The target is a SnoaL-like domain-containing protein from Gammaproteobacteria.

Target sequence: MTTSETTIRAYIDAYNAFDIGKMCSLMHDDILFENITGEAVNLRTSGLDEFRQTAEQGKVWFSERLQTIKRIEDAGSHNVVEISYTAIVAVDLPNGLKKGDDLSLEGVSHFYITDGKISILRDFS

Starting nanobody, numbered sequentially along the chain: QVQLVESGGGLVQAGGSLRLSCAASGSISIFYPYGWYRQAPGKQRELVAAIIGVKFIKYADSVKGRFTLSRDNAKNTVYLQMNSLKPEDTAVYYCNVYDEEDYWGQGTQVTVSS

Predicted structure:
Amino acid sequence: MTTSETTIRAYIDAYNAFDIGKMCSLMHDDILFENITGEAVNLRTSGLDEFRQTAEQGKVWFSERLQTIKRIEDAGSHNVVEISYTAIVAVDLPNGLKKGDDLSLEGVSHFYITDGKISILRDFS
Amino acid sequence: QVQLVESGGGLVQAGGSLRLSCAASGSISIFYPYGWYRQAPGKQRELVAAIIGVKFIKYADSVKGRFTLSRDNAKNTVYLQMNSLKPEDTAVYYCNVYDEEDYWGQGTQVTVSS
Repeated sequence: MTTSETTIRAYIDAYNAFDIGKMCSLMHDDILFENITGEAVNLRTSGLDEFRQTAEQGKVWFSERLQTIKRIEDAGSHNVVEISYTAIVAVDLPNGLKKGDDLSLEGVSHFYITDGKISILRDFS
Repeated sequence: QVQLVESGGGLVQAGGSLRLSCAASGSISIFYPYGWYRQAPGKQRELVAAIIGVKFIKYADSVKGRFTLSRDNAKNTVYLQMNSLKPEDTAVYYCNVYDEEDYWGQGTQVTVSS
């Protein structure tokens, strides 16, 4: 297992544990995070403060969450990680989702790792 | 106090595109669940698109592949890009933010002519 794979797996484990502090410890101070759906960037954060704020809010809406790594591919400049996502809704929402509803999606994450820390993370779905 | 300001509605020919915007003001974060809903005359308000957390976006089946939800944190604004519009998309479109309470915009009219 490469050093990059070790970092990626540690990040995913921290995500699954709702451990925002550990997620941030694996990132550079000037981390760029983007969430992309289709062709649209629907969320961008710059730096750890913005990333932490976003990650902490995600804990409010889900009682369980799980990213499962399906494949890691070294693309040279970054790693391409195929991921299955699941989550359980924590509260009733006005959009029709109910507490206990399960959500799932398939996606790909691009991890750019510099000096053993994540410098860019792009989540595609 | 949270206020939602909607814009971007109008009259468009079938097959056309519109982009709706919902700007939130006050101390609310756009990281809370956002959604777009619509109501056609004589019908109940129905979900169009909503985002929960960072990555889970739900679209109504009738708009999947044609509508795209996005947001801009710096402007505290969410967008609904509506492509390949059809006459049945004609409705008043409402923005909603859930922050322990429901906050709704005033609505913006979208009219798609055949």

All structures and binding effects here are computed predictions, not measurements.

Q: Should F31->L + Y98->F, in the binder's CDR1 and CDR3, go into the affinity-maturation round?

A: Yes; the pair is predicted to boost binding, and it becomes the reference, the design to beat. L31 keeps the phenylalanine's contacts with target L43, T54 and Q57 but lets go of Q53. F98 stays against target L93 and P94 and eases off W61. A smaller side chain and a ring without its hydroxyl may settle more comfortably here, though this step cannot separate their effects.

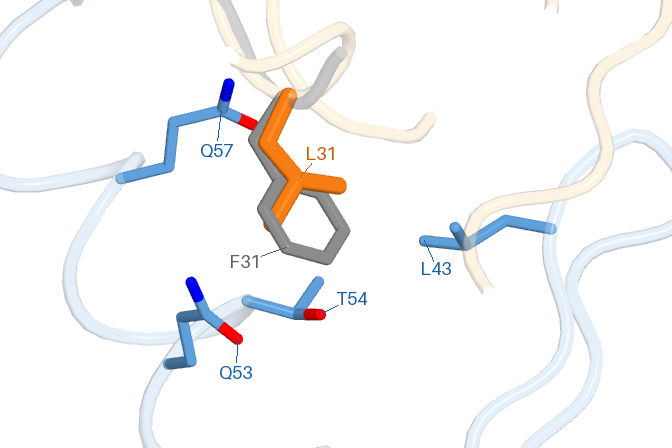
F31->L beside target L43, Q53, T54 and Q57, with the old side chain gray, the new one orange and target residues blue. These views use one predicted model apiece and draw its polar contacts as dashes; the text follows the consensus of the predictions, so the two can differ.

Q: Does K58->I + D102->L, in CDR2 and CDR3, make the modelled binder stick better?

A: No, predicted binding is far worse, and the reference stands. Binder K58 only grazed target N95, while D102 rested on target P94. With both charges replaced by hydrophobic groups, the binder cannot be placed reliably, so there are no new contacts to explain the loss.

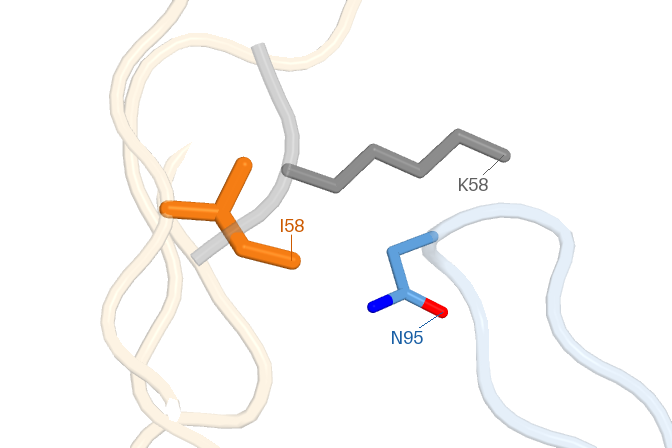
K58->I near target N95.

Q: Is P33->V + K58->I, in CDR1 and CDR2, likely to hurt the predicted interaction?

A: No, it is expected to help, and both mutations enter the reference. V33 keeps the proline's contact with target W61 but leaves L93. I58 lies against target N95 and L97, a plausible home for a nonpolar side chain. Binder S29 and the L31 backbone also gain hydrogen bonds, to target Q57 and W61 respectively. Since I58 is tolerated here, the previous loss may reflect D102->L or that particular pairing.

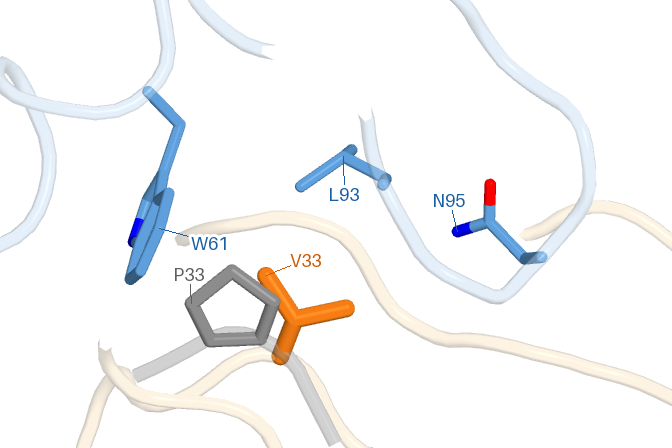
P33->V with target W61, L93 and N95.

Q: Does K55->V, in CDR2, do anything to predicted binding?

A: Yes, it weakens it greatly in the model, and we keep lysine. Valine still touches target Y85 and L105 but cannot form the salt bridge to target D123. The CDR1 hydrogen bonds to target Q57 and W61 disappear too. This lone mutation suggests that the charge pair helps hold the binder in position.

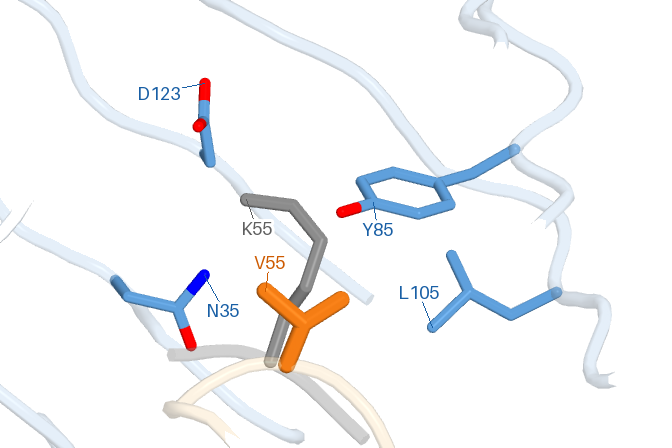
K55->V among target N35, Y85, L105 and D123.

Q: Should we take forward S29->V + G53->V, in CDR1 and CDR2?

A: No; the pair is predicted to undermine binding severely. V29 lacks the hydroxyl that bonded to target Q57 and finds no stable partner. V53 presses on target W61 and F62, where glycine barely reached W61, but the binder's L31 and R71 lose backbone hydrogen bonds. The added bulk may displace the loops, or the missing serine may be responsible.

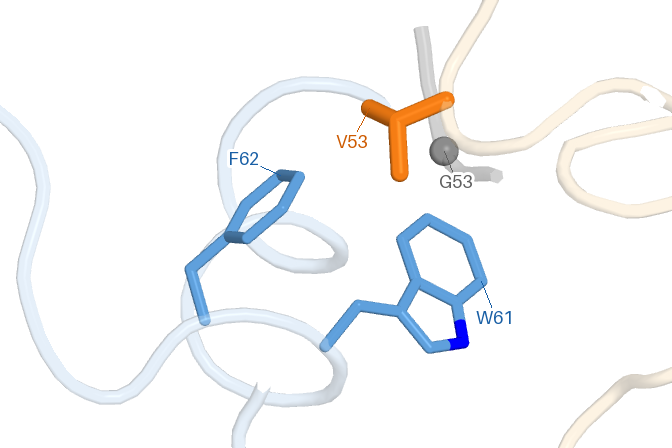
G53->V beside target W61 and F62.

Q: Would K55->M, in CDR2, give a tighter predicted complex?

A: No, modelled binding is far worse, so the reference is unchanged. Methionine is long and flexible like lysine and preserves the contacts with target Y85 and L105. Yet the salt bridge to target D123 is gone, and the same CDR1 hydrogen bonds vanish as with valine. Length apparently cannot stand in for charge.

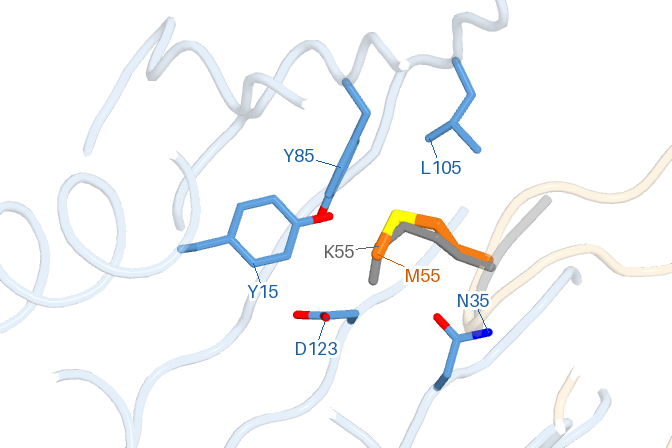
K55->M among target Y15, N35, Y85, L105 and D123.

Q: Should we expect F56->L + D99->G, in CDR2 and CDR3, to hurt the interaction?

A: Yes, it is predicted to hurt badly, and we drop both. Binder F56 sits among target F62, A87, L103, S104 and L105. Leucine is also hydrophobic but no longer reaches A87 or S104, and binder I52 loses target L97. Position 99 only brushes target W61 before and after. An underfilled pocket is a plausible cause, although glycine could also loosen CDR3.

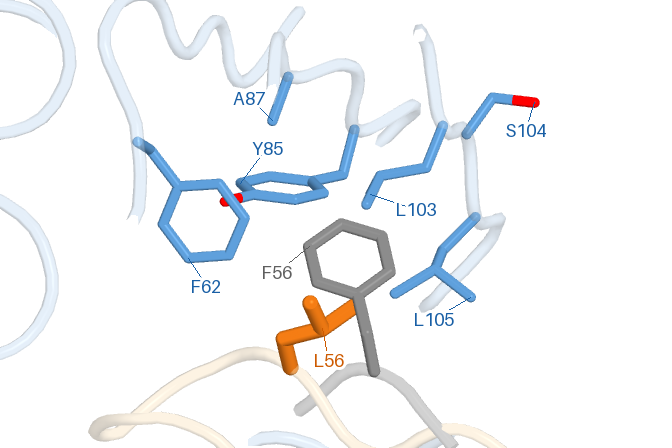
F56->L among target F62, Y85, A87, L103, S104 and L105.

Q: Does F56->L + D102->S, again in CDR2 and CDR3, change predicted binding at all?

A: Yes, the model weakens it sharply, and the reference stays. The original side chains met the pocket around target F62 and the loop residue P94, but this variant yields no trustworthy complex to inspect. F56->L has now fared poorly with different partners, which points toward the lost ring without isolating it.

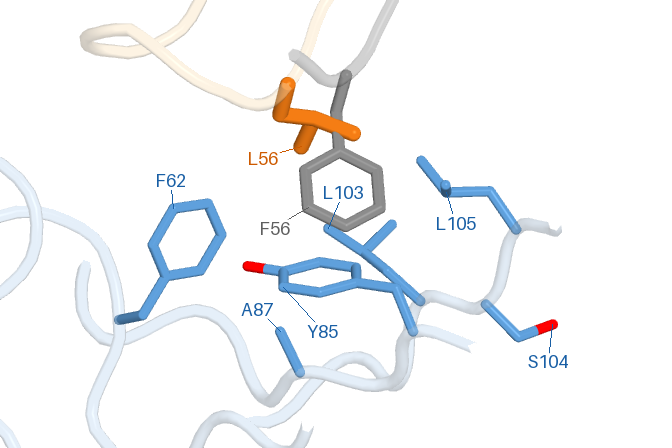
F56->L at the pocket formed by target F62, Y85, A87, L103, S104 and L105.

Q: Does Y32->G, in CDR1, belong in the maturation round?

A: Yes; it is predicted to improve binding and gives us a new reference. The tyrosine hardly touched target W61, and glycine does no more, while binder D102 slips off target P94. The contacts do not explain the gain. Perhaps shedding a large, little-used ring lets the loop sit more easily.

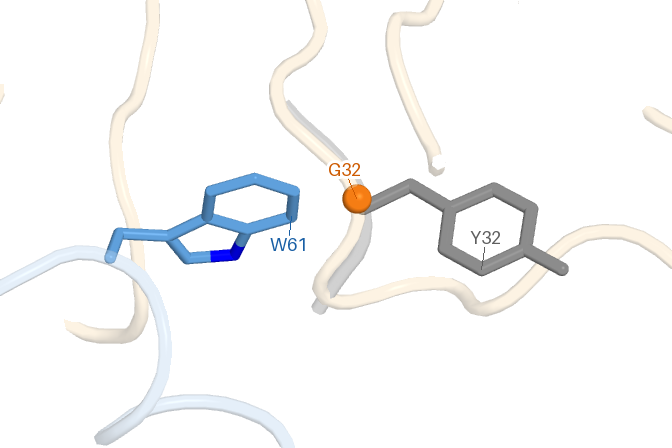
Y32->G near target W61.

Q: Is the binder expected to hold on better with S29->I + I52->V, in CDR1 and CDR2?

A: No, predicted binding is much worse, and neither is kept. I29 gives up the hydrogen bond to target Q57 and merely skims Q53. Binder I52 spanned target W61, F62, L93 and L97, whereas the shorter valine reaches only F62 and L93. Binder L31 also loses its backbone bond to target W61. Either the lost polar bond or the thinner hydrophobic packing could account for this.

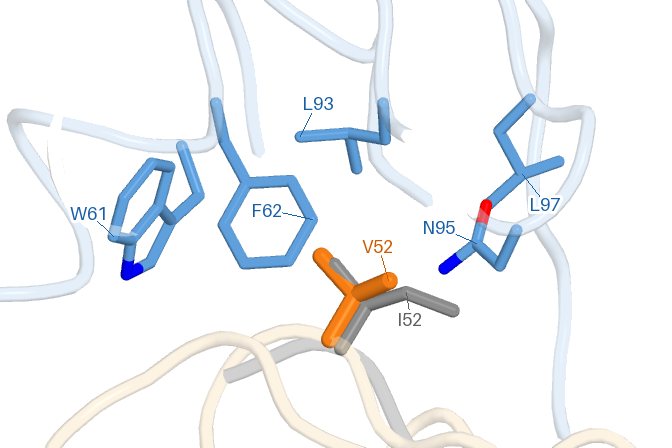
I52->V among target W61, F62, L93, N95 and L97.

Q: Is L31->F + F98->Y, restoring the starting residues in CDR1 and CDR3, likely to harm modelled binding?

A: Yes, the predicted harm is large, so L31 and F98 remain. F31 touches target Q53 and Q57 but loses leucine's contacts with T54 and G58 and its backbone bond to W61. Y98 meets target W61, L93 and P94, just as F98 does in the current reference. The visible change is mainly at binder position 31, suggesting that leucine fits this helix better, though the added hydroxyl may also cost something.

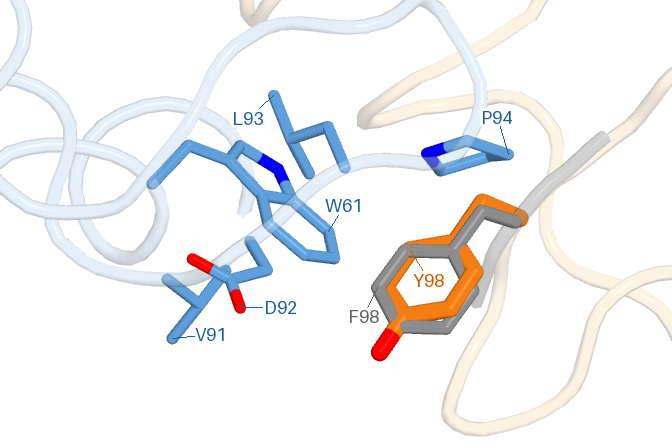
F98->Y beside target W61, V91, D92, L93 and P94.

Q: Does K55->L + F98->L, in CDR2 and CDR3, have any effect on predicted binding?

A: Yes, it is computed to weaken it greatly, and we set it aside. L55 touches target Y15, Y85 and D123 but offers the aspartate no countercharge. L98 keeps target W61 and P94 and loses L93, while binder Y37 loses its hydrogen bond to the P94 backbone. Both contact patches suffer, so both mutations may contribute.

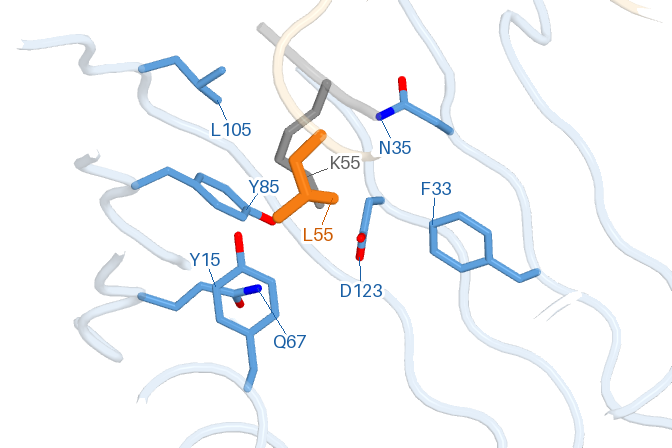
K55->L among target Y15, F33, N35, Q67, Y85, L105 and D123.

Q: Should S29->F + K55->P, in CDR1 and CDR2, go forward?

A: No; it is predicted to reduce binding, though less drastically than the other K55 replacements. F29 makes no lasting contact in place of the bond to target Q57. P55 touches target Y85 and L105 without the salt bridge to D123. CDR1 shifts, with binder I30 meeting target Q53 and the G32 backbone bonding to target Q57, which may partly cushion the loss.

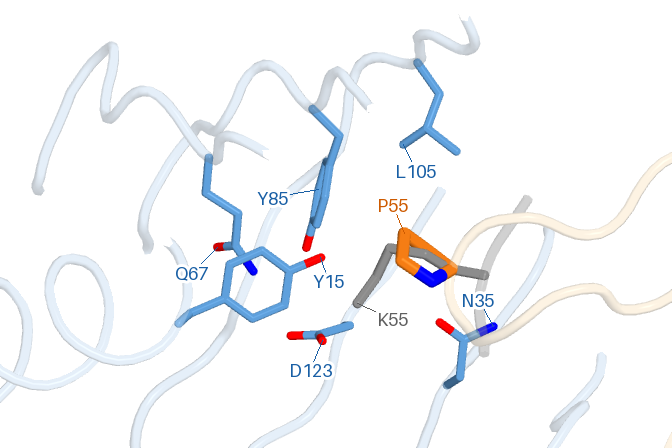
K55->P among target Y15, N35, Q67, Y85, L105 and D123.

Q: Does I28->N, in CDR1, make the predicted grip any stronger?

A: No, modelled binding stays roughly where it was, and the reference keeps I28. Isoleucine had no consistent target partner, while N28 makes a backbone hydrogen bond to target Q57. Binder R71 trades one hydrogen bond to target N42 for another. A new bond at the interface's edge may bring little, since those groups could otherwise bond to water.

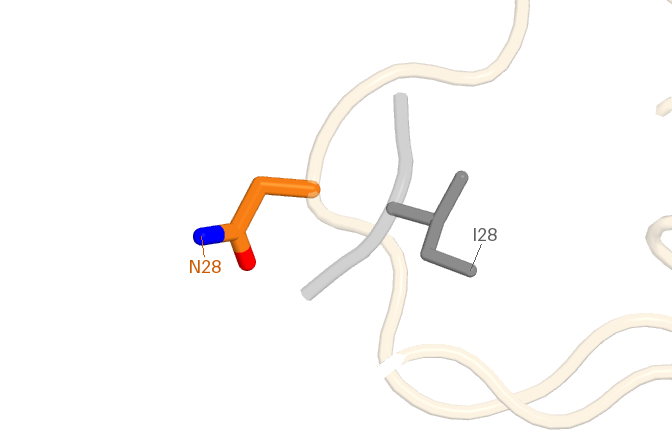
I28->N, with no target residue close enough to be drawn.

Q: Would you expect L31->T + F56->H, in CDR1 and CDR2, to damage the interaction?

A: Yes, the model predicts a large loss, and both are discarded. T31 hydrogen-bonds to target Q57 but gives up T54, G58 and the backbone bond to W61. H56 retains target F62, Y85 and L103 but loses A87, S104 and L105. Smaller, more polar side chains probably fill these sites poorly, though their separate costs are unknown.

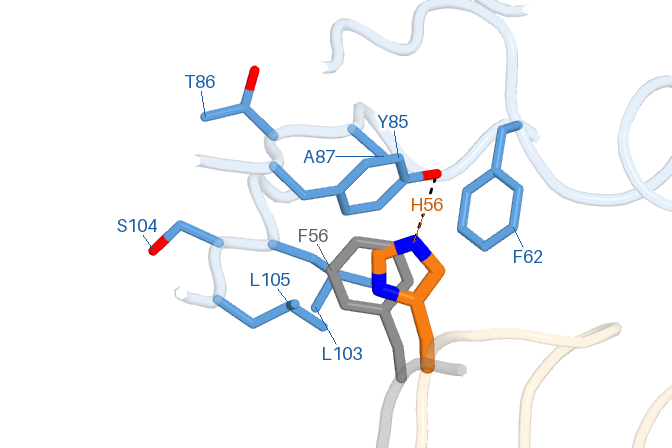
F56->H among target F62, Y85, T86, A87, L103, S104 and L105.

Q: Does Y34->W + D102->V, in CDR1 and CDR3, alter predicted binding?

A: Yes, it strengthens it in the model, and the pair joins the reference. Neither Y34 nor W34 holds a steady target contact, so any effect there is probably indirect. V102 packs against target P94, which the aspartate only grazed. A compact nonpolar group may suit that proline ring, but the credit cannot be divided, and leucine and serine at this position appeared in pairs that fared badly.

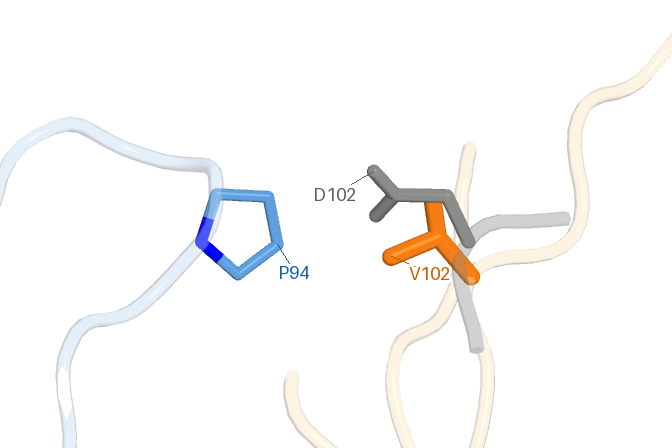
D102->V beside target P94.

This design is the best overall, with a confidently modelled interface and far better predicted binding than the start. It carries F31->L + Y32->G + P33->V + Y34->W + K58->I + Y98->F + D102->V.

Final sequence: QVQLVESGGGLVQAGGSLRLSCAASGSISILGVWGWYRQAPGKQRELVAAIIGVKFIIYADSVKGRFTLSRDNAKNTVYLQMNSLKPEDTAVYYCNVFDEEVYWGQGTQVTVSS

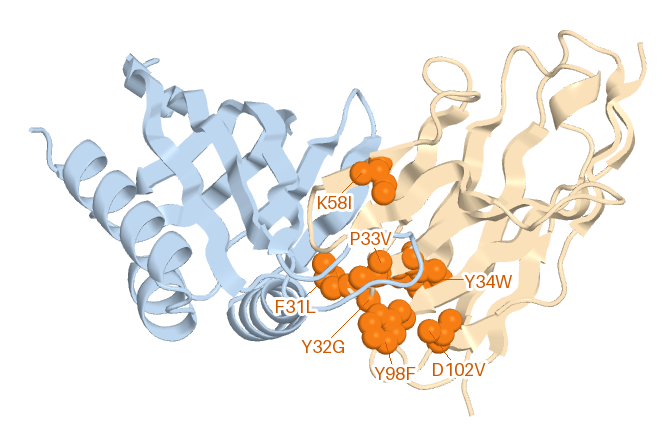
The final complex, with the target pale blue, the binder pale orange and side chains that differ from the start as orange spheres.

What does this target want from a binder? The predictions favor a CDR2 with lysine at 55, paired with target D123; every uncharged replacement tried loses ground. They also favor phenylalanine at 56, in the pocket lined by target F62, A87, L103 and L105, and isoleucine at 52, against target W61, F62, L93 and L97, although those preferences rest on paired mutations.

In CDR1, the favored arrangement has S29 bonding to target Q57, L31 lying along the target helix from T54 to W61, V33 on W61 and glycine at 32. The target loop from L93 to L97 suits the binder's nonpolar I58, F98 and V102. Binder Y37, V54, R71 and N73, never mutated here, add hydrogen bonds to that loop and to target N35, N42 and R44.

The predictions argue most clearly against removing the charge at binder position 55. More tentatively, they discourage smaller side chains at 52, 56 or 98, a hydrophobic residue at 29, added bulk at 53, and an aromatic or small polar residue at 31.